# Side-chain changes in a minibinder against a Hymenobacter Hpt domain-containing protein

The site on this Hpt domain-containing protein from Hymenobacter posed a mixed chemical problem: a binder had to cover aliphatic and aromatic side chains spread over several helices while accommodating their polar and charged neighbours.

Target sequence: MSNTEAWQQEFLLSGIPELQDIAREIGNLQSLLTAPKLDGAAIGQALSMLGSQTTQFAFQAAAEQQADIRAIGDMLLRLGSGLQQ

The starting binder, 66 residues forming two helices: MSDDDDDDFDAAAIRKIIELLADLLLKVLKSLRRSDDDDDGPITAKEVRDYAREIRDMIEKIEDDS

Folding the sequences together gives this model.
């Protein structure tokens, strides 16, 4: 729980645009998920963005890790698309 | 939290999923920045797969239990 700030700082300072985008989208999702009124369409849109950003980041991981990270991105995209509609 | 039905929007599950993703990507980033001699070693492909499997299981639970 207290580790959310550590990943955010590391991603933003990484110099890696995909991780900077991911940090922003996760922060957006955390705000949306704690709002008094949950906006499913906005949450779905943010998850779709996060999925795309995760898939883009996968190319920077070690070759043997890329397929699993891309799979996570694809699953987030699917979940987000379902919530938007 | 389990006193209500789970057939609605599952914000808690989504929050857990994004926390798992953040934790995974932080470990991947640390492996990229540490390229030599660590006793713990960088995150392994198996560990990445375990994170991916857990995230998939949680997403499938959201879809199956609705």
């Amino acid at each position: 729980m207290s580790n959310t700030e550590a990943w955010q700082q590391e991603f933003l300072l990484s110099g890696i645009p995909e991780l900077q985008d991911i940090a922003r989208e996760i922060g957006n999702l955390q705000s949306l998920l704690t709002a008094p009124k949950l906006d499913g369409a906005a949450i779905g849109q943010a998850l779709s963005m996060l999925g795309s950003q995760t898939t883009q980041f996968a190319f920077q991981a070690a070759a043997e890790q890329q397929a699993d990270i891309r799979a996570i991105g694809d699953m987030l995209l699917r979940l987000g698309s379902g919530l938007q509609q | 939290m389990s006193d209500d039905d789970d057939d609605d929007f599952d914000a808690a599950a989504i929050r857990k999923i994004i926390e798992l993703l953040a934790d995974l990507l932080l470990k991947v980033l640390k492996s990229l920045r540490r390229s030599d001699d660590d006793d713990d070693g960088p995150i392994t492909a198996k560990e990445v797969r375990d994170y991916a499997r857990e995230i998939r299981d949680m997403i499938e639970k959201i879809e199956d239990d609705s």

Nothing was measured in a laboratory; every structure and outcome was a computed prediction. Residues below belong to the binder unless assigned to the target.

## L21M, L25Q, L29M and V48T

With L21M, L25Q, L29M and V48T installed, the binder was predicted to be inferior to the start, which was retained. L25 had rested against target F11, L19, I22 and F57; glutamine kept only F57 and hydrogen-bonded to target T54. Lost hydrophobic packing plausibly outweighed the wider reach of M21, although no change was isolated.

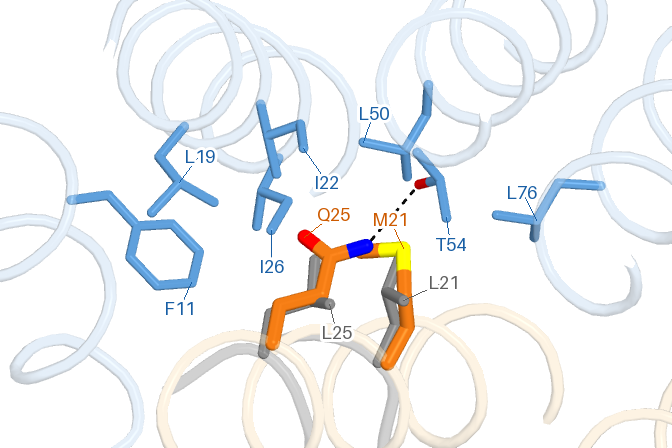
L25Q and L21M (old side chains gray, new orange) near target F11, L19, L50 and T54 (blue). Here and below, any dashes link polar atoms that lie close in one sampled model; the text follows the consensus of the predictions, so the two can differ.

## I14M, I18S, A22V and R56E

The I14M, I18S, A22V and R56E mutant showed greatly reduced predicted binding and could not be placed reliably. I18 had covered target I26 and L29, a nonpolar surface that a small, polar serine would probably suit poorly.

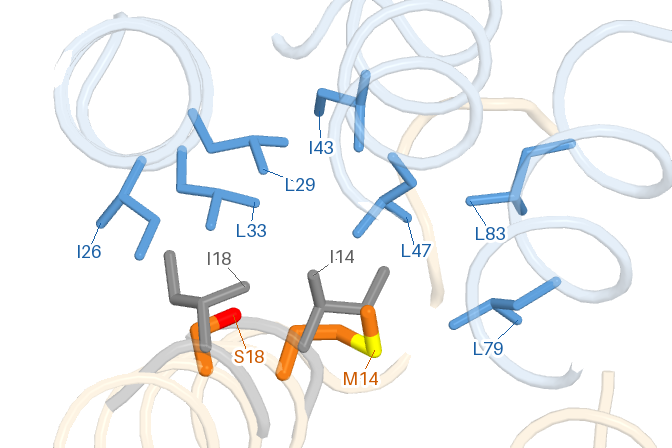
I18S and I14M, laid onto the earlier pose, near target I26, L29 and L33.

## I14L, L21F, A22L and R33A

Carrying I14L, L21F, A22L and R33A, the binder was expected to attach less firmly. F21 and L22 both reached target I26, but residue 14 lost target L47, and L25 lost target L19. Added bulk may have disturbed the neighbouring fit.

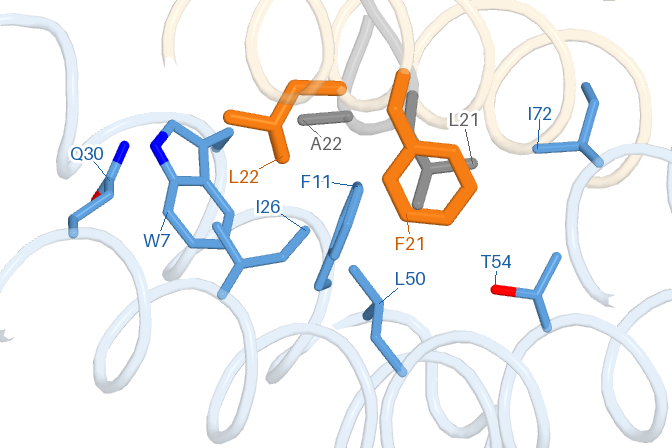
L21F and A22L near target W7, I26 and L50.

## F9L, L21W, L25I and A45N

Together, F9L, L21W, L25I and A45N appeared to leave predicted affinity lower. W21 packed broadly and hydrogen-bonded to target T54, while I25 lacked leucine's contacts with target L19 and I22. Again, a larger residue 21 accompanied poorer packing at 25.

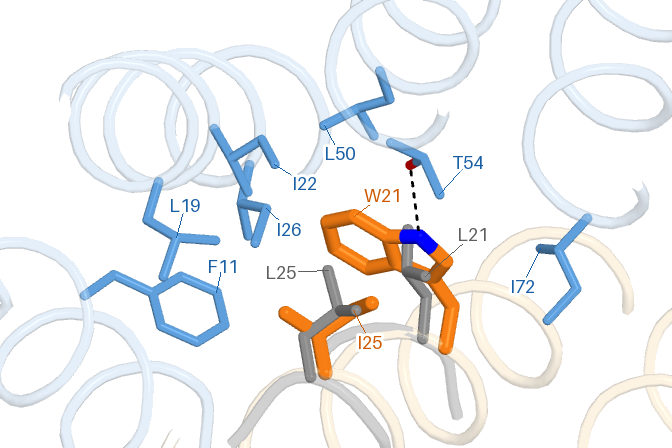
L21W and L25I near target L19, I22 and T54.

## F9L, I14L, A22P and V28I

When F9L, I14L, A22P and V28I were made, the starting design was roughly matched in predicted binding, and was kept. L14 and I28 preserved their predecessors' contacts, as similar aliphatic side chains might. P22 added target F11 and I26, while E63 lost its salt bridge to target R78.

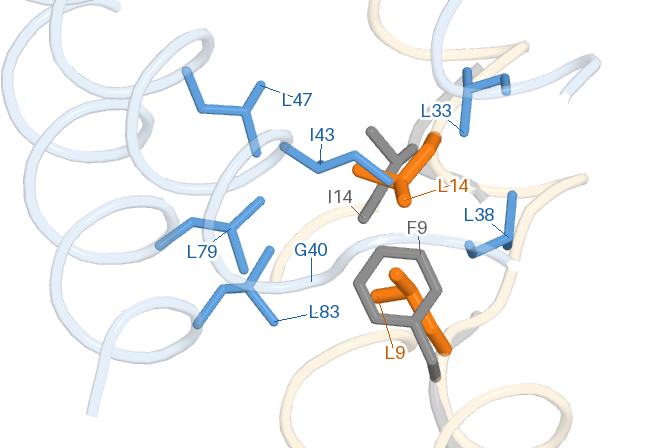
F9L and I14L near target L33, L38 and L47.

## D50E, A52K, I59V and S66L

Built from the starting design, the D50E, A52K, I59V and S66L mutant was the stronger predicted binder and became the best design so far. K52 kept alanine's contact with target I72 and added a salt bridge to target D68, while L66 newly touched target L83. Lysine's hydrocarbon stem and charged tip seemed suited to this mixed surface, but the credit could not be apportioned.

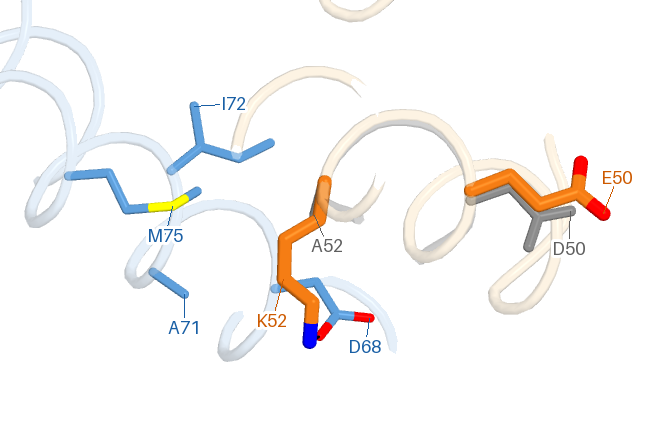
A52K and D50E with target D68 and I72.

## K16E, L26A, R56E and M58H

With K16E, L26A, R56E and M58H added to this new best design, the binder was predicted to be about equivalent. A26 gave up target W7 and E10 but kept target F11, suggesting that leucine was dispensable here. E56, like arginine, lay against target M75.

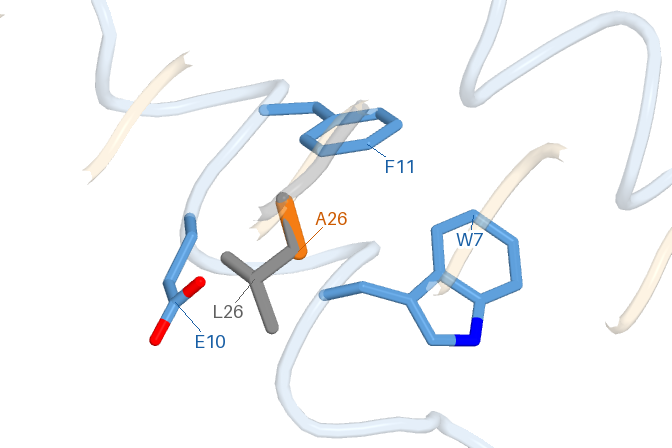
L26A near target W7, E10 and F11.

## I14L, V28L, R33E and E54R

The I14L, V28L, R33E and E54R mutant showed essentially unchanged computed binding. R33 had hydrogen-bonded to the backbone of target S14, whereas E33 sat near the like-charged target E10. A new salt bridge from K30 to that glutamate may have compensated.

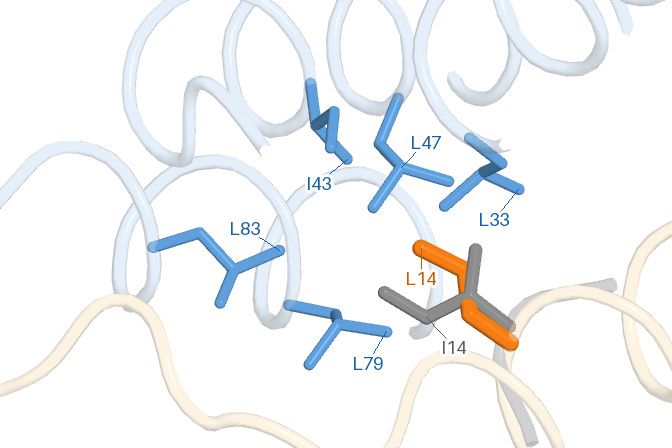
I14L near target L33 and L47.

## V28D, L29S, I55M and E63D

Carrying V28D, L29S, I55M and E63D, the binder was predicted to attach far less firmly. Residue 28 traded packing against target F57 for a hydrogen bond to target Q65, and S29 only grazed target E10 and L19, which leucine had covered. Lost nonpolar contact and the cost of desolvating aspartate were likely contributors.

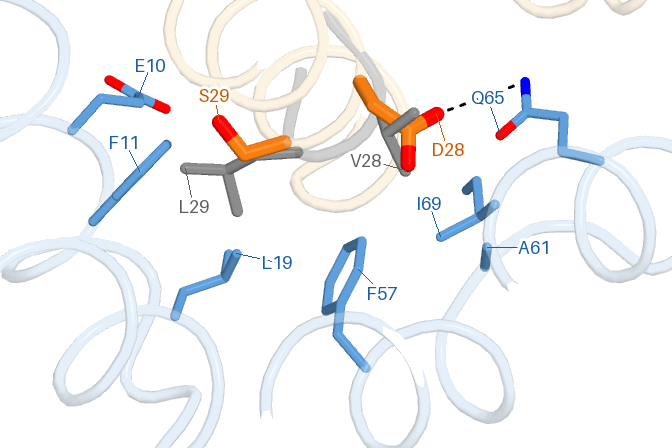
L29S and V28D near target L19, F57 and Q65.

## I18T, A22L, R49E and I55L

I18T, A22L, R49E and I55L left modelled affinity much lower. The binder shifted, and residue 18 moved off target I26 and L29. E49 replaced a salt bridge to target D68 with a like-charge pairing. Either repulsion or added polarity at 18 could have unseated the binder.

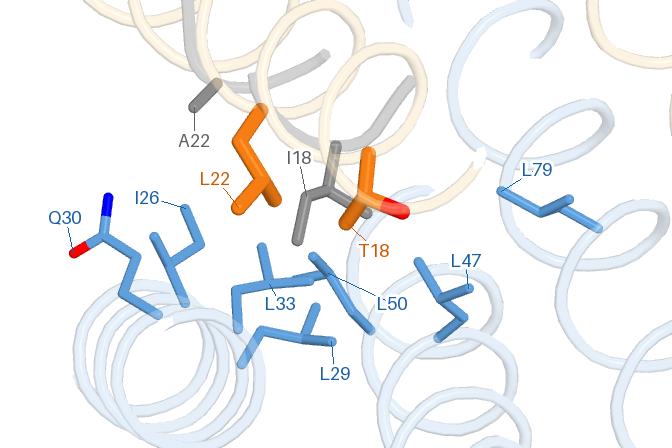
I18T and A22L near target I26, L29 and L33, with the old binder laid onto the new pose.

## D7S, A11V, I14L and L32K

After D7S, A11V, I14L and L32K, the best design so far was about matched in predicted binding. V11 settled against target L33 and L38, which alanine had only brushed, while K32 lost target F57. These effects were perhaps small or offsetting.

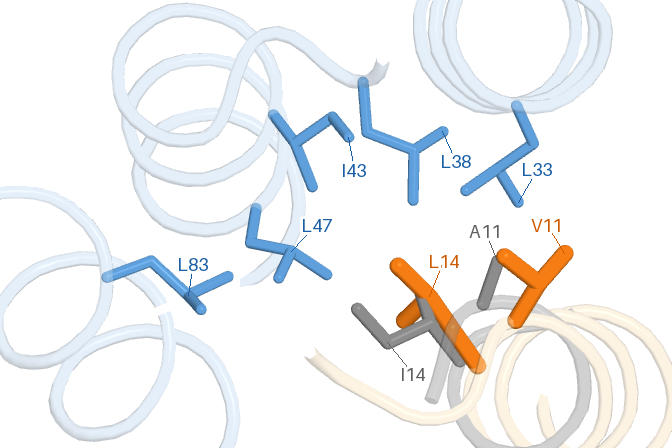
I14L and A11V near target L33, L38 and L47.

## F9N, D23E, L26A and V28L

The F9N, D23E, L26A and V28L mutant, built from the same design, was predicted to be neither stronger nor weaker. N9 abandoned phenylalanine's contacts with target G40, I43 and L83, implying that the ring contributed little despite its packing.

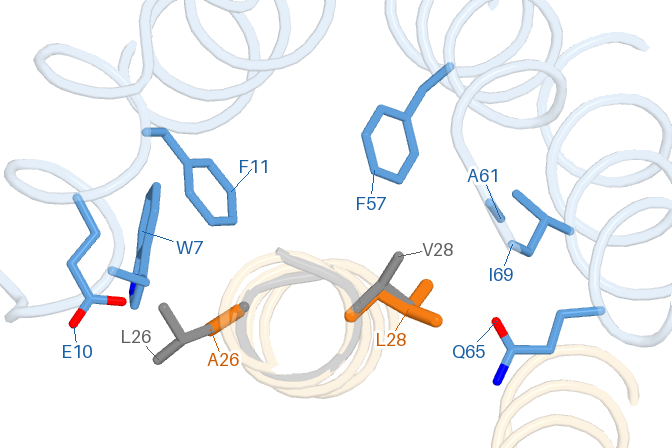
L26A and V28L near target F11, F57 and I69.

## I14L, I18L, L26A and R56E

With I14L, I18L, L26A and R56E installed, the binder was modelled as roughly equivalent. L18 retained target I26 and L29. Set beside the serine and threonine mutants, this suggested that hydrophobicity mattered more than branching at 18.

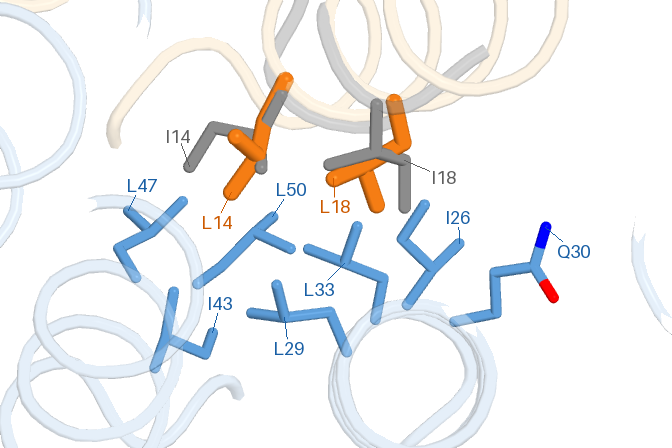
I18L and I14L near target I26, L29 and L33.

## I17W, V28M, V48T and I62K

The I17W, V28M, V48T and I62K mutant showed sharply reduced predicted binding. Residue 62 lost target L79, which W17 now touched, and M28 and T48 both broadened their contacts. Crowding or a charge replacing isoleucine might have been responsible, but the contacts did not clearly explain so large a drop.

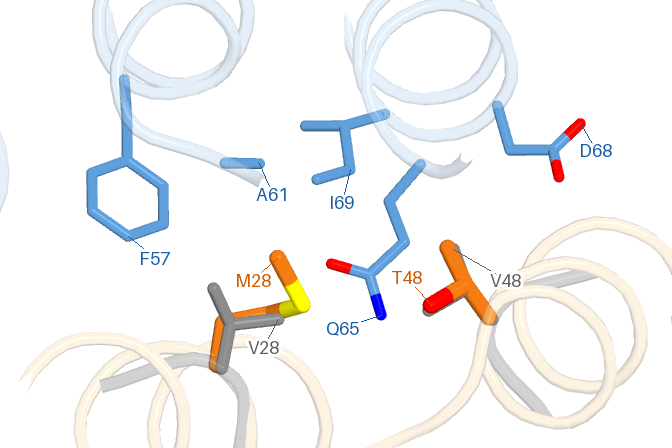
V28M and V48T near target F57, Q65 and D68.

## V28L, D39P, A45S and R56E

Carrying V28L, D39P, A45S and R56E, the binder was expected to attach about as firmly. L28 kept target F57 and added target I69, preserving a nonpolar patch. S45 merely skimmed target E64, where alanine had packed, apparently at little cost.

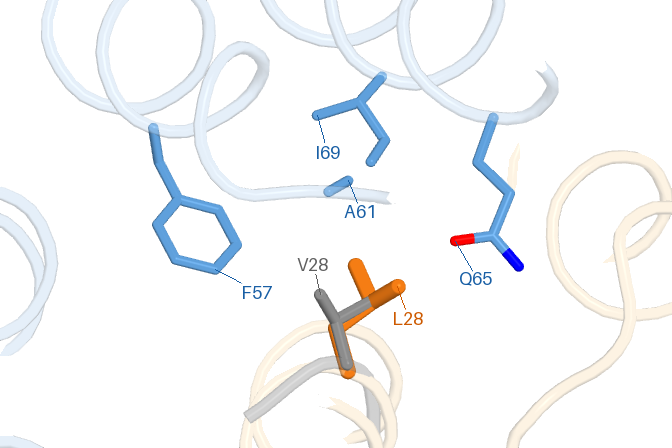
V28L near target F57 and I69.

## L32M, R33E, R56E and E60R

L32M, R33E, R56E and E60R seemed to leave computed affinity where it was. M32, nonpolar like leucine, maintained contact with target F57 and Q60. Losing the hydrogen bond from R33 to target S14 again appeared tolerable.

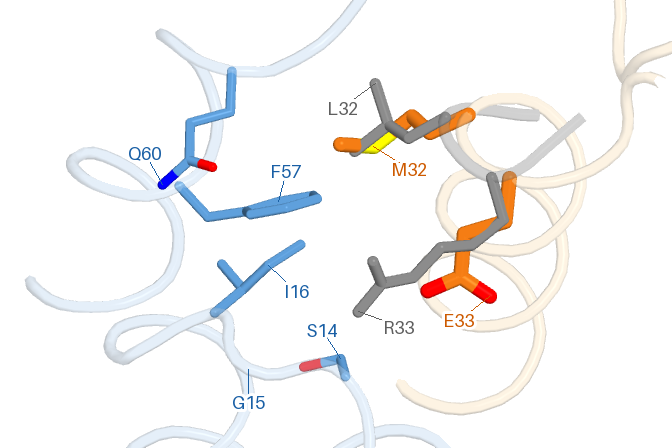
L32M and R33E near target S14, F57 and Q60.

## F9L, L26A, L32E and M58H

With F9L, L26A, L32E and M58H, the best design so far was approximately matched in predicted binding and remained the parent. L9 still touched target I43 and L83, while E32 withdrew from target F57, consistent with a peripheral role for position 32.

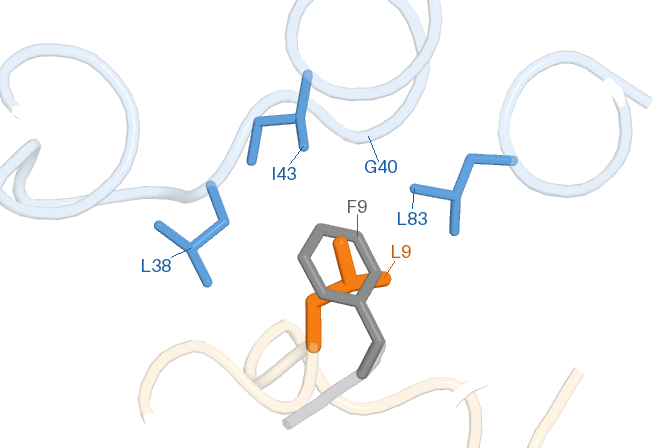
F9L near target G40, I43 and L83.

## D7A, F9A, I14L and R56E

Built from that parent, the D7A, F9A, I14L and R56E mutant was the stronger predicted binder and replaced it. A7 grazed target L38, A9 lost the ring's contacts, L14 and E56 kept the existing partners, and L66 reached target G82. The contacts offered no clear explanation. I14L and R56E had appeared together without benefit, hinting at the alanines without isolating them.

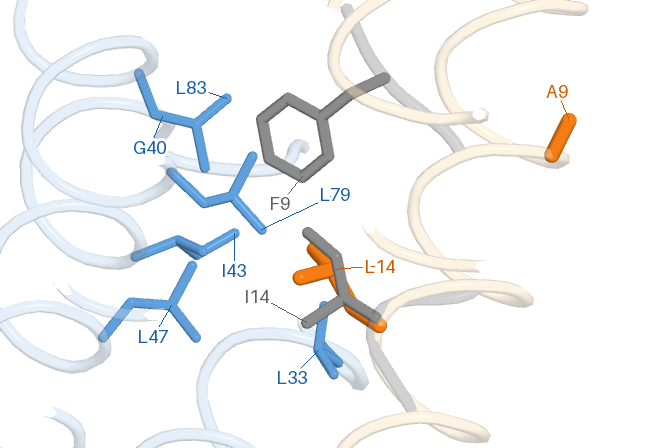
I14L and F9A near target L33, I43 and L47.

## What the predictions favored

The best design overall carried D7A, F9A, I14L, D50E, A52K, R56E, I59V and S66L. It had a confidently modelled interface and was predicted to bind better than the start.

Final sequence: MSDDDDADADAAALRKIIELLADLLLKVLKSLRRSDDDDDGPITAKEVREYKREIEDMVEKIEDDL

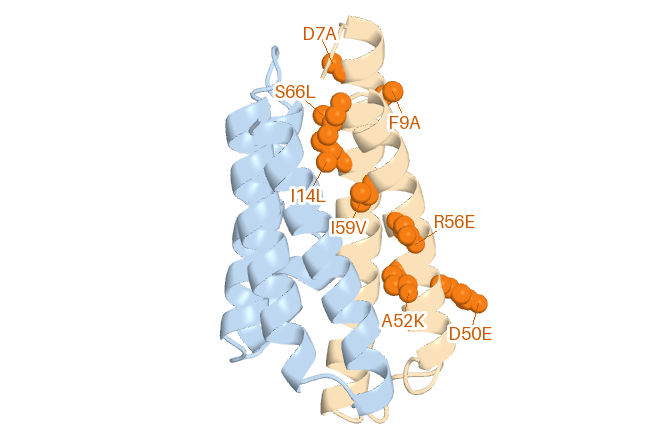
The final complex, with the target pale blue, the binder pale orange and side chains differing from the start as orange spheres.

Because changes came in groups, preferences at single positions remained inferences. The predictions favored a moderately sized aliphatic core on the first helix: isoleucine or leucine at 14 and 18, L21 against target L50, L25 and L29 around target L19, and valine, isoleucine or leucine at 28 against target F57. On the second helix, they favored positive residues at 49 and 52 beside target D68, valine at 48, and nonpolar packing from 55, 59 and 62 against target I72 and L79.

Positions 9, 26, 32, 33 and 56 tolerated smaller or differently charged side chains. The combinations to avoid, as predicted, included polar residues at 18, 25, 28, 29, 48 or 62, larger residues at 21, or a negative charge facing target D68.